# Antibody mutations against a DUF3263 protein

The target is a DUF3263 domain-containing protein from Micrococcales.

Target sequence: MAILQFERQWWKYAGAKEAAIKELFDMSSTRYYQVLNALIDNPAALAADPMLIKRLRRLRSQRQRTRQARRLGVTV

Starting Fv, numbered sequentially along each chain: VH: EVQLVESGGGLVQPGGSLRLSCAASGFNVGVSVMHWVRQAPGKGLEWVAYILPFFESTDYADSVKGRFTISADTSKNTAYLQMNSLRAEDTAVYYCARSRIPITTVRTSVRTYWGQGTLVTVSS VL: DIQMTQSPSSLSASVGDRVTITCRASQDISYFLAWYQQKPGKAPKLLIYSADSLESGVPSRFSGSGSGTDFTLTISSLQPEDFATYYCQQAYSLKTTFGQGTKVEIK

Modelled complex:
């Protein structure tokens, strides 16, 4: 719940998202996104906040496409 | 290095007011859980309040609700405790403390950092 | 609110004794339990966090165990400097709470 609440509000934070994640949760970015990905795939989370979960799933797809493009040397 | 320095303690009459400060360094108050914990003479530790500025979230022990207000100024990296309508039973050493948000789905280090405390005496 | 109950409230033991202090939570707090040592006139000193993780610089004679609702602090061989009061703290909730304390006296 706190992680989903952070996703709703982090855009208000003037500093880097990853710095806030480390300060609030004591997590690396890698561990944070592993936890987030598990949360957004949970059907109960979708029922509770459909708009947030749909947005987070779309952003995950964008990150995956960008990461794959960098591996292949393609600008996206 | 995490440091927490409390100040503002002193002697005050019943019904009076006092503001405690907690100057923080080595971490960002704006993305931390800040607490006040007190210990009356010869007694145990009692949690008083928290503020989590990032979520604009606060809460208080029942013994102080309506009389105490916790706040933070993130630009000064400082937390405060405004204590009003003070009573003799509020006499204690007041500690500032910092923690992070616990996450149950992974094992993280969940520990609390403490200041040295500031004495508040409420007496006629 | 999560209530923390320590047992015993005080004890006397000799140097070299094994000392065991227990802490029970009013609900499941997983492993979010810390132990502190406090000497008169000093702030609490962290000994154990996350139920069983030893804080840096704390002697290995201190150990913690348990999860869920029942937790134990053990001092395997009591030393004269271990004369103090010990507290447990739950860190599961942002409304963190403490046990009543256990005073350990050297016989």

All structures and binding effects here are computed, and none has been tested experimentally.

## 1. What does VH V31H + F54W + T105S do?

VH V31 rests on target Y13, E23 and L24, VH F54 on target F6, Q9, W10, Y13 and L24, and VH T105 grazes target V35. Predicted binding is greatly reduced. No reliable complex emerges; the two enlarged side chains may crowd their shared patch.

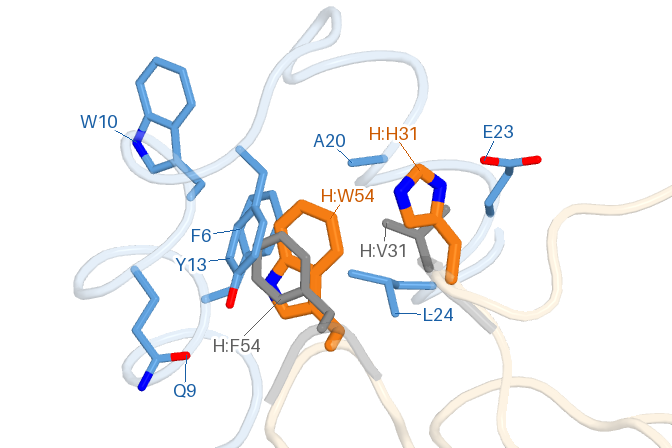
VH F54W + V31H near target F6, Y13 and L24, with old side chains gray, new ones orange and target residues blue. The close-ups each come from a single predicted structure, whose polar contacts are dashed; the text goes by what most predictions agree on, which may be fewer bonds.

## 2. How does VH F54Y + F55I + V106Y fare?

Beside VH F54 on its aromatic patch, VH F55 touches target Q5 and F6; VH V106 meets target M27, R31 and V35. The combination is computed to be unfavorable. VH Y54 loses target W10, VH I55 touches only target Q9, and VH Y106 and I103 lose target M27. This thinner hydrophobic packing probably outweighs VH V31's new contact with target A20.

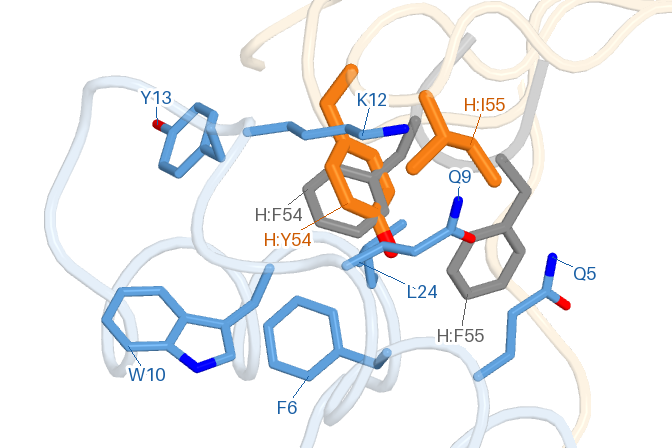
VH F54Y + F55I near target Q5, F6, Q9 and W10.

## 3. What about VH S32Y + I101V + V106R?

VH S32 skims target E23 and L24. VH I101 packs against target L24 and F25, pairing backbones with L24, while VH V106 contacts target M27, R31 and V35. The set is predicted to weaken binding sharply. Placement becomes uncertain, though arginine beside target R31 could bring repulsion.

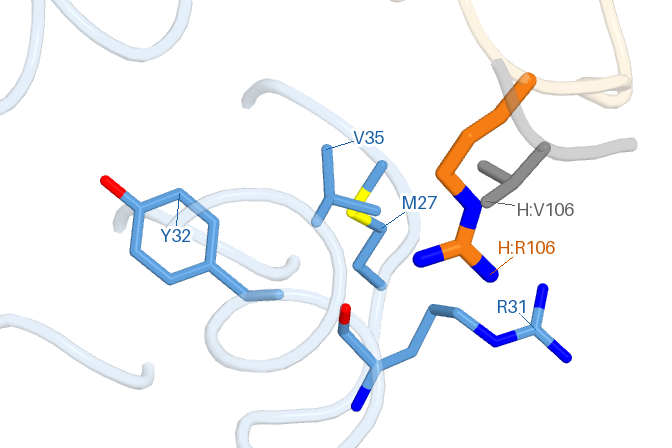
VH V106R overlaid on the parent's pose, near target M27, R31 and V35.

## 4. What follows from VH N28D + VH V106G + VL D52S?

VH N28 hydrogen-bonds to target Y13 and makes a backbone hydrogen bond to target E23. VH V106 lies against target M27, R31 and V35; VL D52 has no lasting contact. Predicted binding is improved, and this becomes the parent.

VH D28 keeps only the E23 bond, VH G106 hardly reaches the target, and VL S52 stays uninvolved. VH V31 and F54 lose target L24, while VH R107 now meets target R31 despite their like charges. Glycine may let the loop settle differently, but the contacts do not clearly explain the gain.

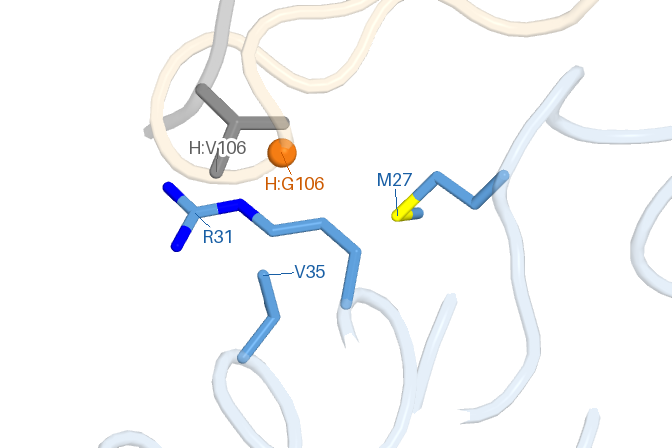
VH V106G beside target M27, R31 and V35.

## 5. How does VH L52Y affect binding?

VH L52 only brushes target L24. The mutation is computed to be highly unfavorable. No dependable arrangement results, perhaps because there is little room for a ring.

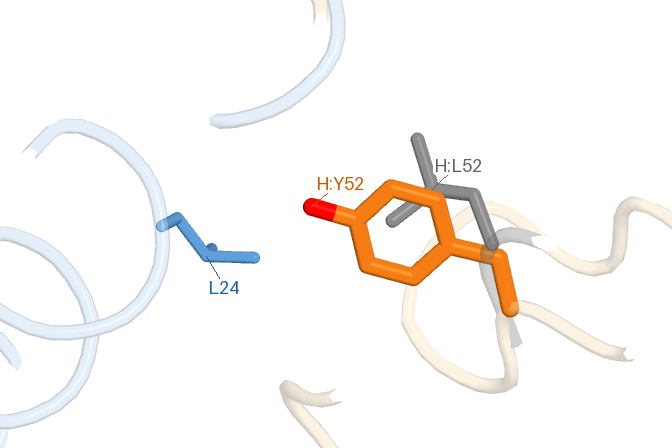
VH L52Y beside target L24.

## 6. What happens with VH V31D?

VH V31 now contacts target Y13 and E23. Predicted binding drops steeply. The new geometry is uncertain, but aspartate would replace nonpolar packing with a negative charge near acidic E23.

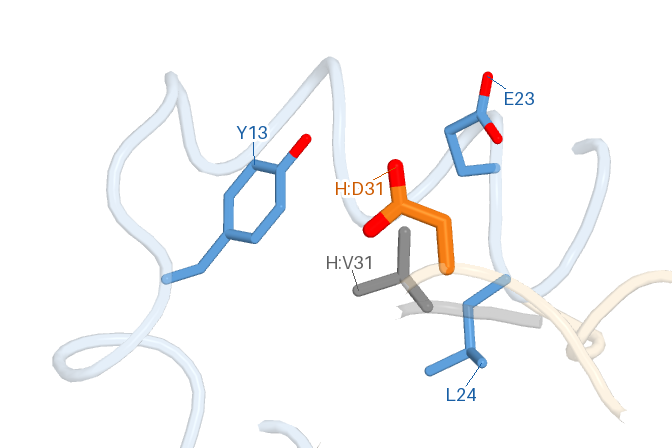
VH V31D overlaid on the parent's pose, near target Y13 and E23.

## 7. What comes of VH T105V + VH T108P + VL A91L?

VH T105 makes a backbone hydrogen bond to target R31, VH T108 touches target M27, and VL A91 has no steady partner. Together the mutations are predicted to weaken binding greatly.

VH V105 shifts to target V35 and VH P108 to target D26; VL L91 remains unengaged. VH D28 trades its target E23 bond for one to Y13, VH V31 and F54 regain target L24, and VH F55 and I101 lose target A2. Proline may distort CDR-H3, though its effect is not isolated.

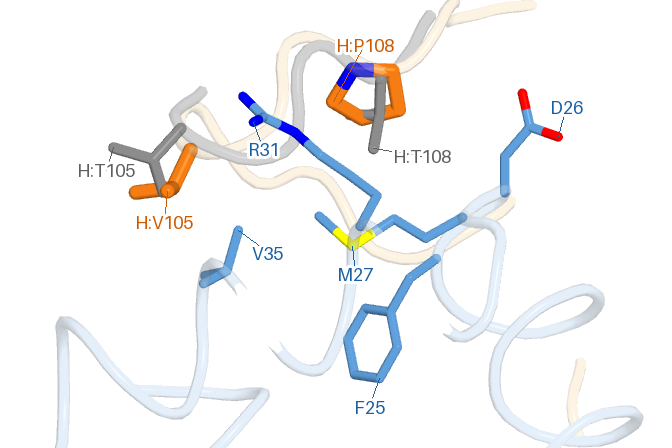
VH T108P + T105V near target D26, M27, R31 and V35.

## 8. How does VH D28H + V31F + F54Y compare?

VH D28 has the backbone bond to target E23, and VH V31 touches target Y13 and E23. VH F54 contacts target F6, Q9, W10 and Y13, with a backbone hydrogen bond to K12. Predicted binding is far weaker. The complex is poorly defined; three larger residues may overfill this region.

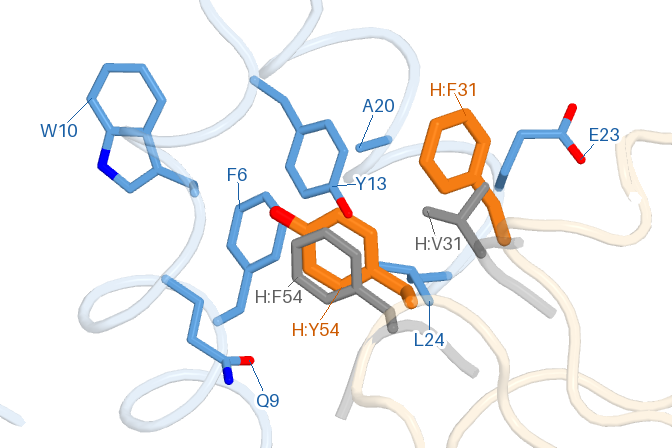
VH F54Y + V31F near target F6, W10, Y13 and E23.

## 9. What is the effect of VH F55V + R100Y + R107P?

VH F55 covers target A2, Q5, F6 and Q9, and VH R107 meets target R31. VH R100 lies along target E23, L24 and D26, bonding to E23's backbone and salt-bridging D26. The trio is computed to be very unfavorable. Without a trustworthy structure, lost packing, lost polar bonds and loop strain all remain possible causes.

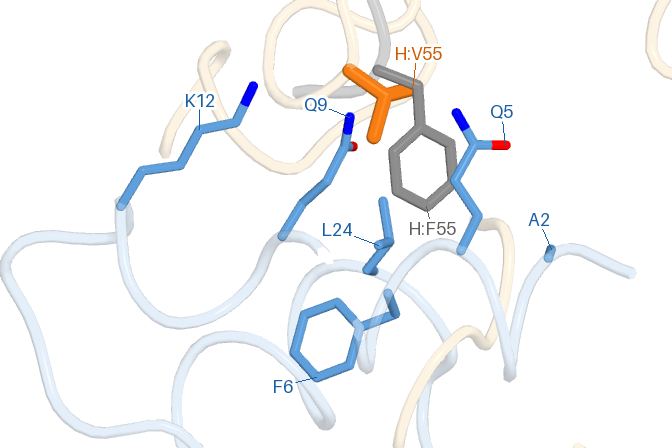
VH F55V overlaid on the parent's pose, near target A2, Q5, F6 and Q9.

## 10. What does VH F54W do alone?

VH F54 sits among target F6, Q9, W10 and Y13, with its backbone bond to K12. Tryptophan is predicted to weaken binding substantially. It keeps those packing partners and adds target K12 but loses the bond, while VH D28 gains one to target Y13. The larger ring may displace the backbone.

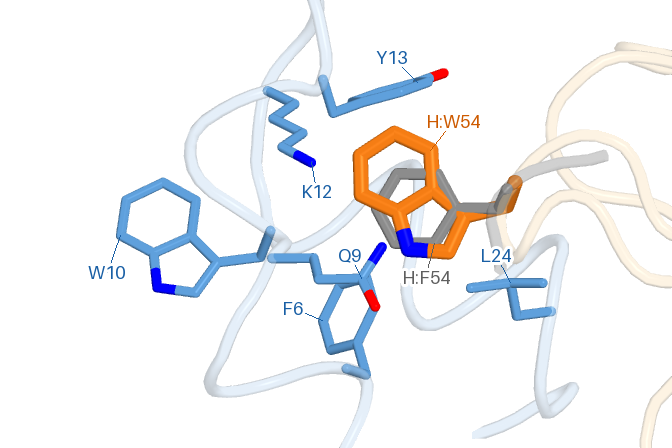
VH F54W among target F6, Q9, W10, K12 and Y13.

## 11. And VH F54L?

This replaces the same phenylalanine, with the same target contacts. Leucine is predicted to strengthen binding and is carried into the parent. It gives up target Y13 but packs against F6, Q9, W10 and K12, retaining the backbone bond. VH E56 gains a salt bridge to target K12, and VH F55 exchanges target A2 and Q9 for L24. A smaller hydrophobic residue plausibly lets CDR-H2 seat better.

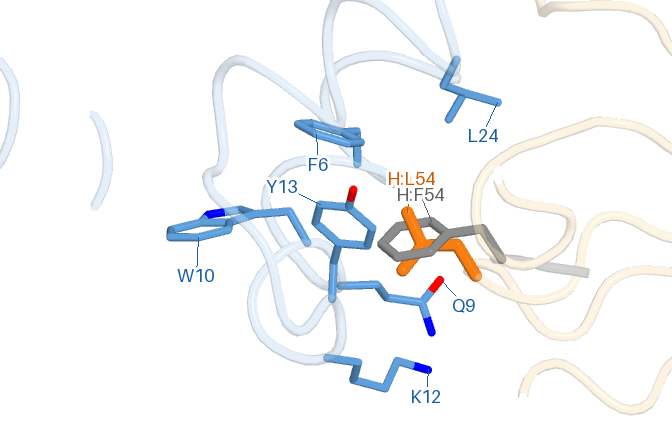
VH F54L among target F6, Q9, W10, K12 and Y13.

## 12. Where does VH E56I + R98S + I103Y lead?

VH E56 and R98 form salt bridges with target K12 and E23, respectively; VH I103 nestles against target I3, F25 and M27. Predicted binding is severely reduced. No credible complex emerges, and removing both charge pairs may contribute.

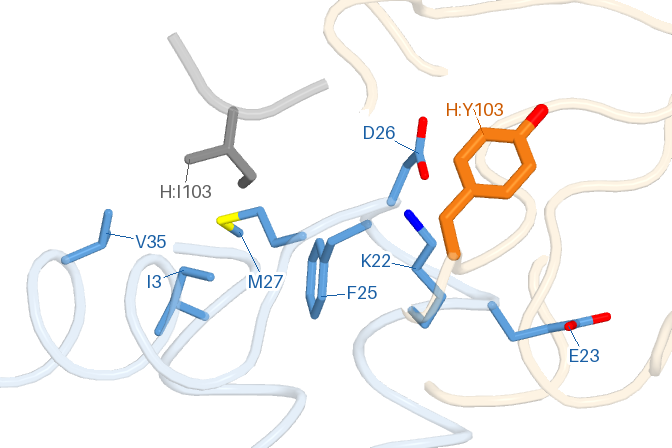
VH I103Y overlaid on the parent's pose, near target I3, F25 and M27.

## 13. What changes with VH L54M + F55Y + R100E?

VH L54 contacts target F6, Q9, W10 and K12; VH F55, target Q5, F6 and L24; and VH R100, target E23, L24 and D26. The set is computed to be strongly unfavorable. Its contacts are unresolved, but glutamate may repel the two target acids.

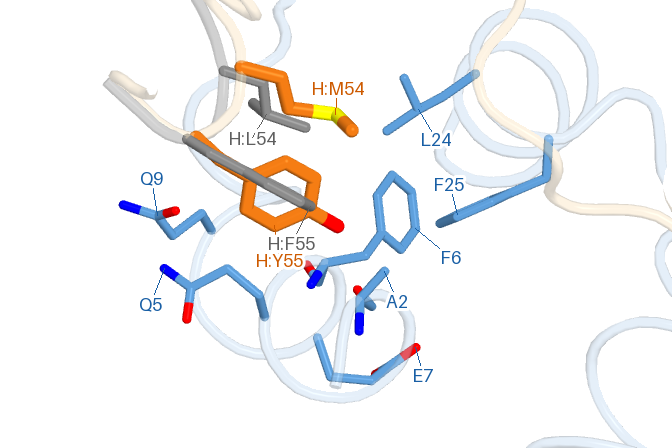
VH L54M + F55Y overlaid on the parent's pose, near target Q5, F6, Q9 and L24.

## 14. How does VH V31T fare?

VH V31 still leans on target Y13 and E23. Predicted binding falls sharply. No firm placement is found. Threonine nearly matches valine's shape, suggesting that nonpolar character matters here.

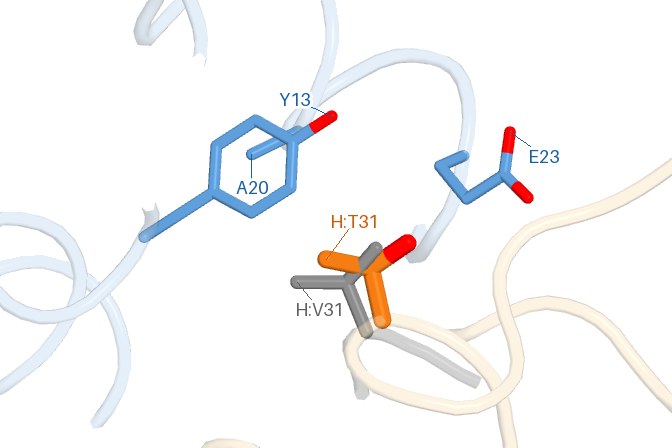
VH V31T overlaid on the parent's pose, near target Y13, A20 and E23.

## 15. What results from VH R100W?

VH R100 hydrogen-bonds to target E23's backbone and runs along E23, L24 and D26. Tryptophan is predicted to weaken binding greatly. The bound arrangement is unclear; a rigid, neutral ring probably cannot replace arginine's reach and charge on this acidic patch.

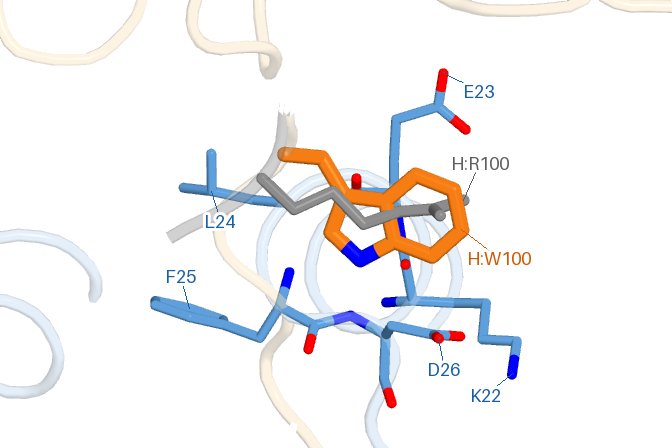
VH R100W overlaid on the parent's pose, near target E23, L24 and D26.

## 16. What about VH V31L + R98N + T108D?

VH V31 touches target Y13 and E23, VH R98 salt-bridges that glutamate, and VH T108 contacts target M27. The combination is computed to be highly unfavorable. No convincing structure results. Crowding, the missing salt bridge or a charge beside methionine could each contribute.

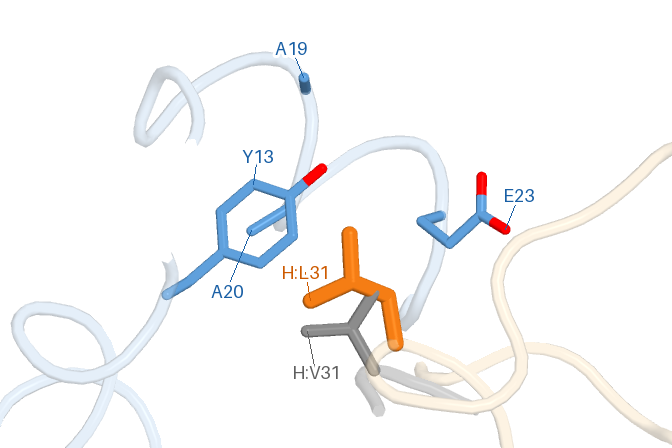
VH V31L overlaid on the parent's pose, near target Y13, A20 and E23.

## Which design comes out best?

The trial 11 design carries VH N28D + VH F54L + VH V106G + VL D52S. Its predicted binding is greatly improved over the start, with moderate confidence in the modeled interface.

Final sequence: VH: EVQLVESGGGLVQPGGSLRLSCAASGFDVGVSVMHWVRQAPGKGLEWVAYILPLFESTDYADSVKGRFTISADTSKNTAYLQMNSLRAEDTAVYYCARSRIPITTGRTSVRTYWGQGTLVTVSS VL: DIQMTQSPSSLSASVGDRVTITCRASQDISYFLAWYQQKPGKAPKLLIYSASSLESGVPSRFSGSGSGTDFTLTISSLQPEDFATYYCQQAYSLKTTFGQGTKVEIK

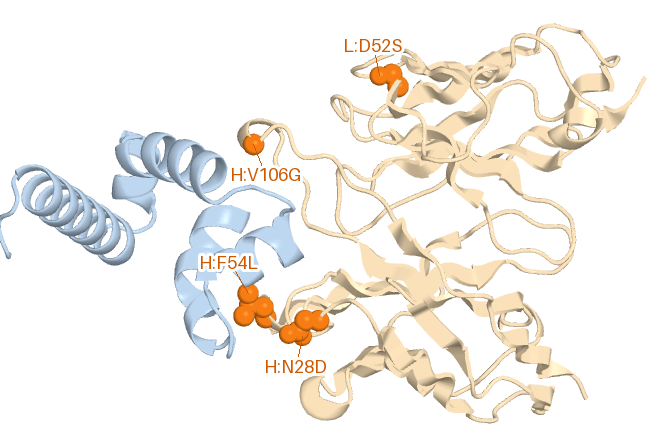
The final complex, with the target pale blue, the binder pale orange and side chains that differ from the start as orange spheres.

## What does this target want from a binder?

The predictions favor compact hydrophobic residues around the target's aromatics: valine at VH 31 against target Y13, and leucine at VH 54 against target F6 and W10. Single mutations support both choices, as well as arginine at VH 100 beside target E23 and D26.

Other preferences rest on combined mutations. The favored design pairs VH E56 with target K12 and VH R98 with target E23. Hydrophobic VH F55, I101 and I103 cover target F6, L24, F25 and M27, with VH T105 and T108 contacting target R31 and M27. VH D28, VH G106 and VL S52 are supported only as a group.

The predictions disfavor polar residues at VH 31, tyrosine at VH 52 and tryptophan at VH 54 or 100. More tentatively, they argue against removing the salt bridges or adding proline at VH 107 or 108.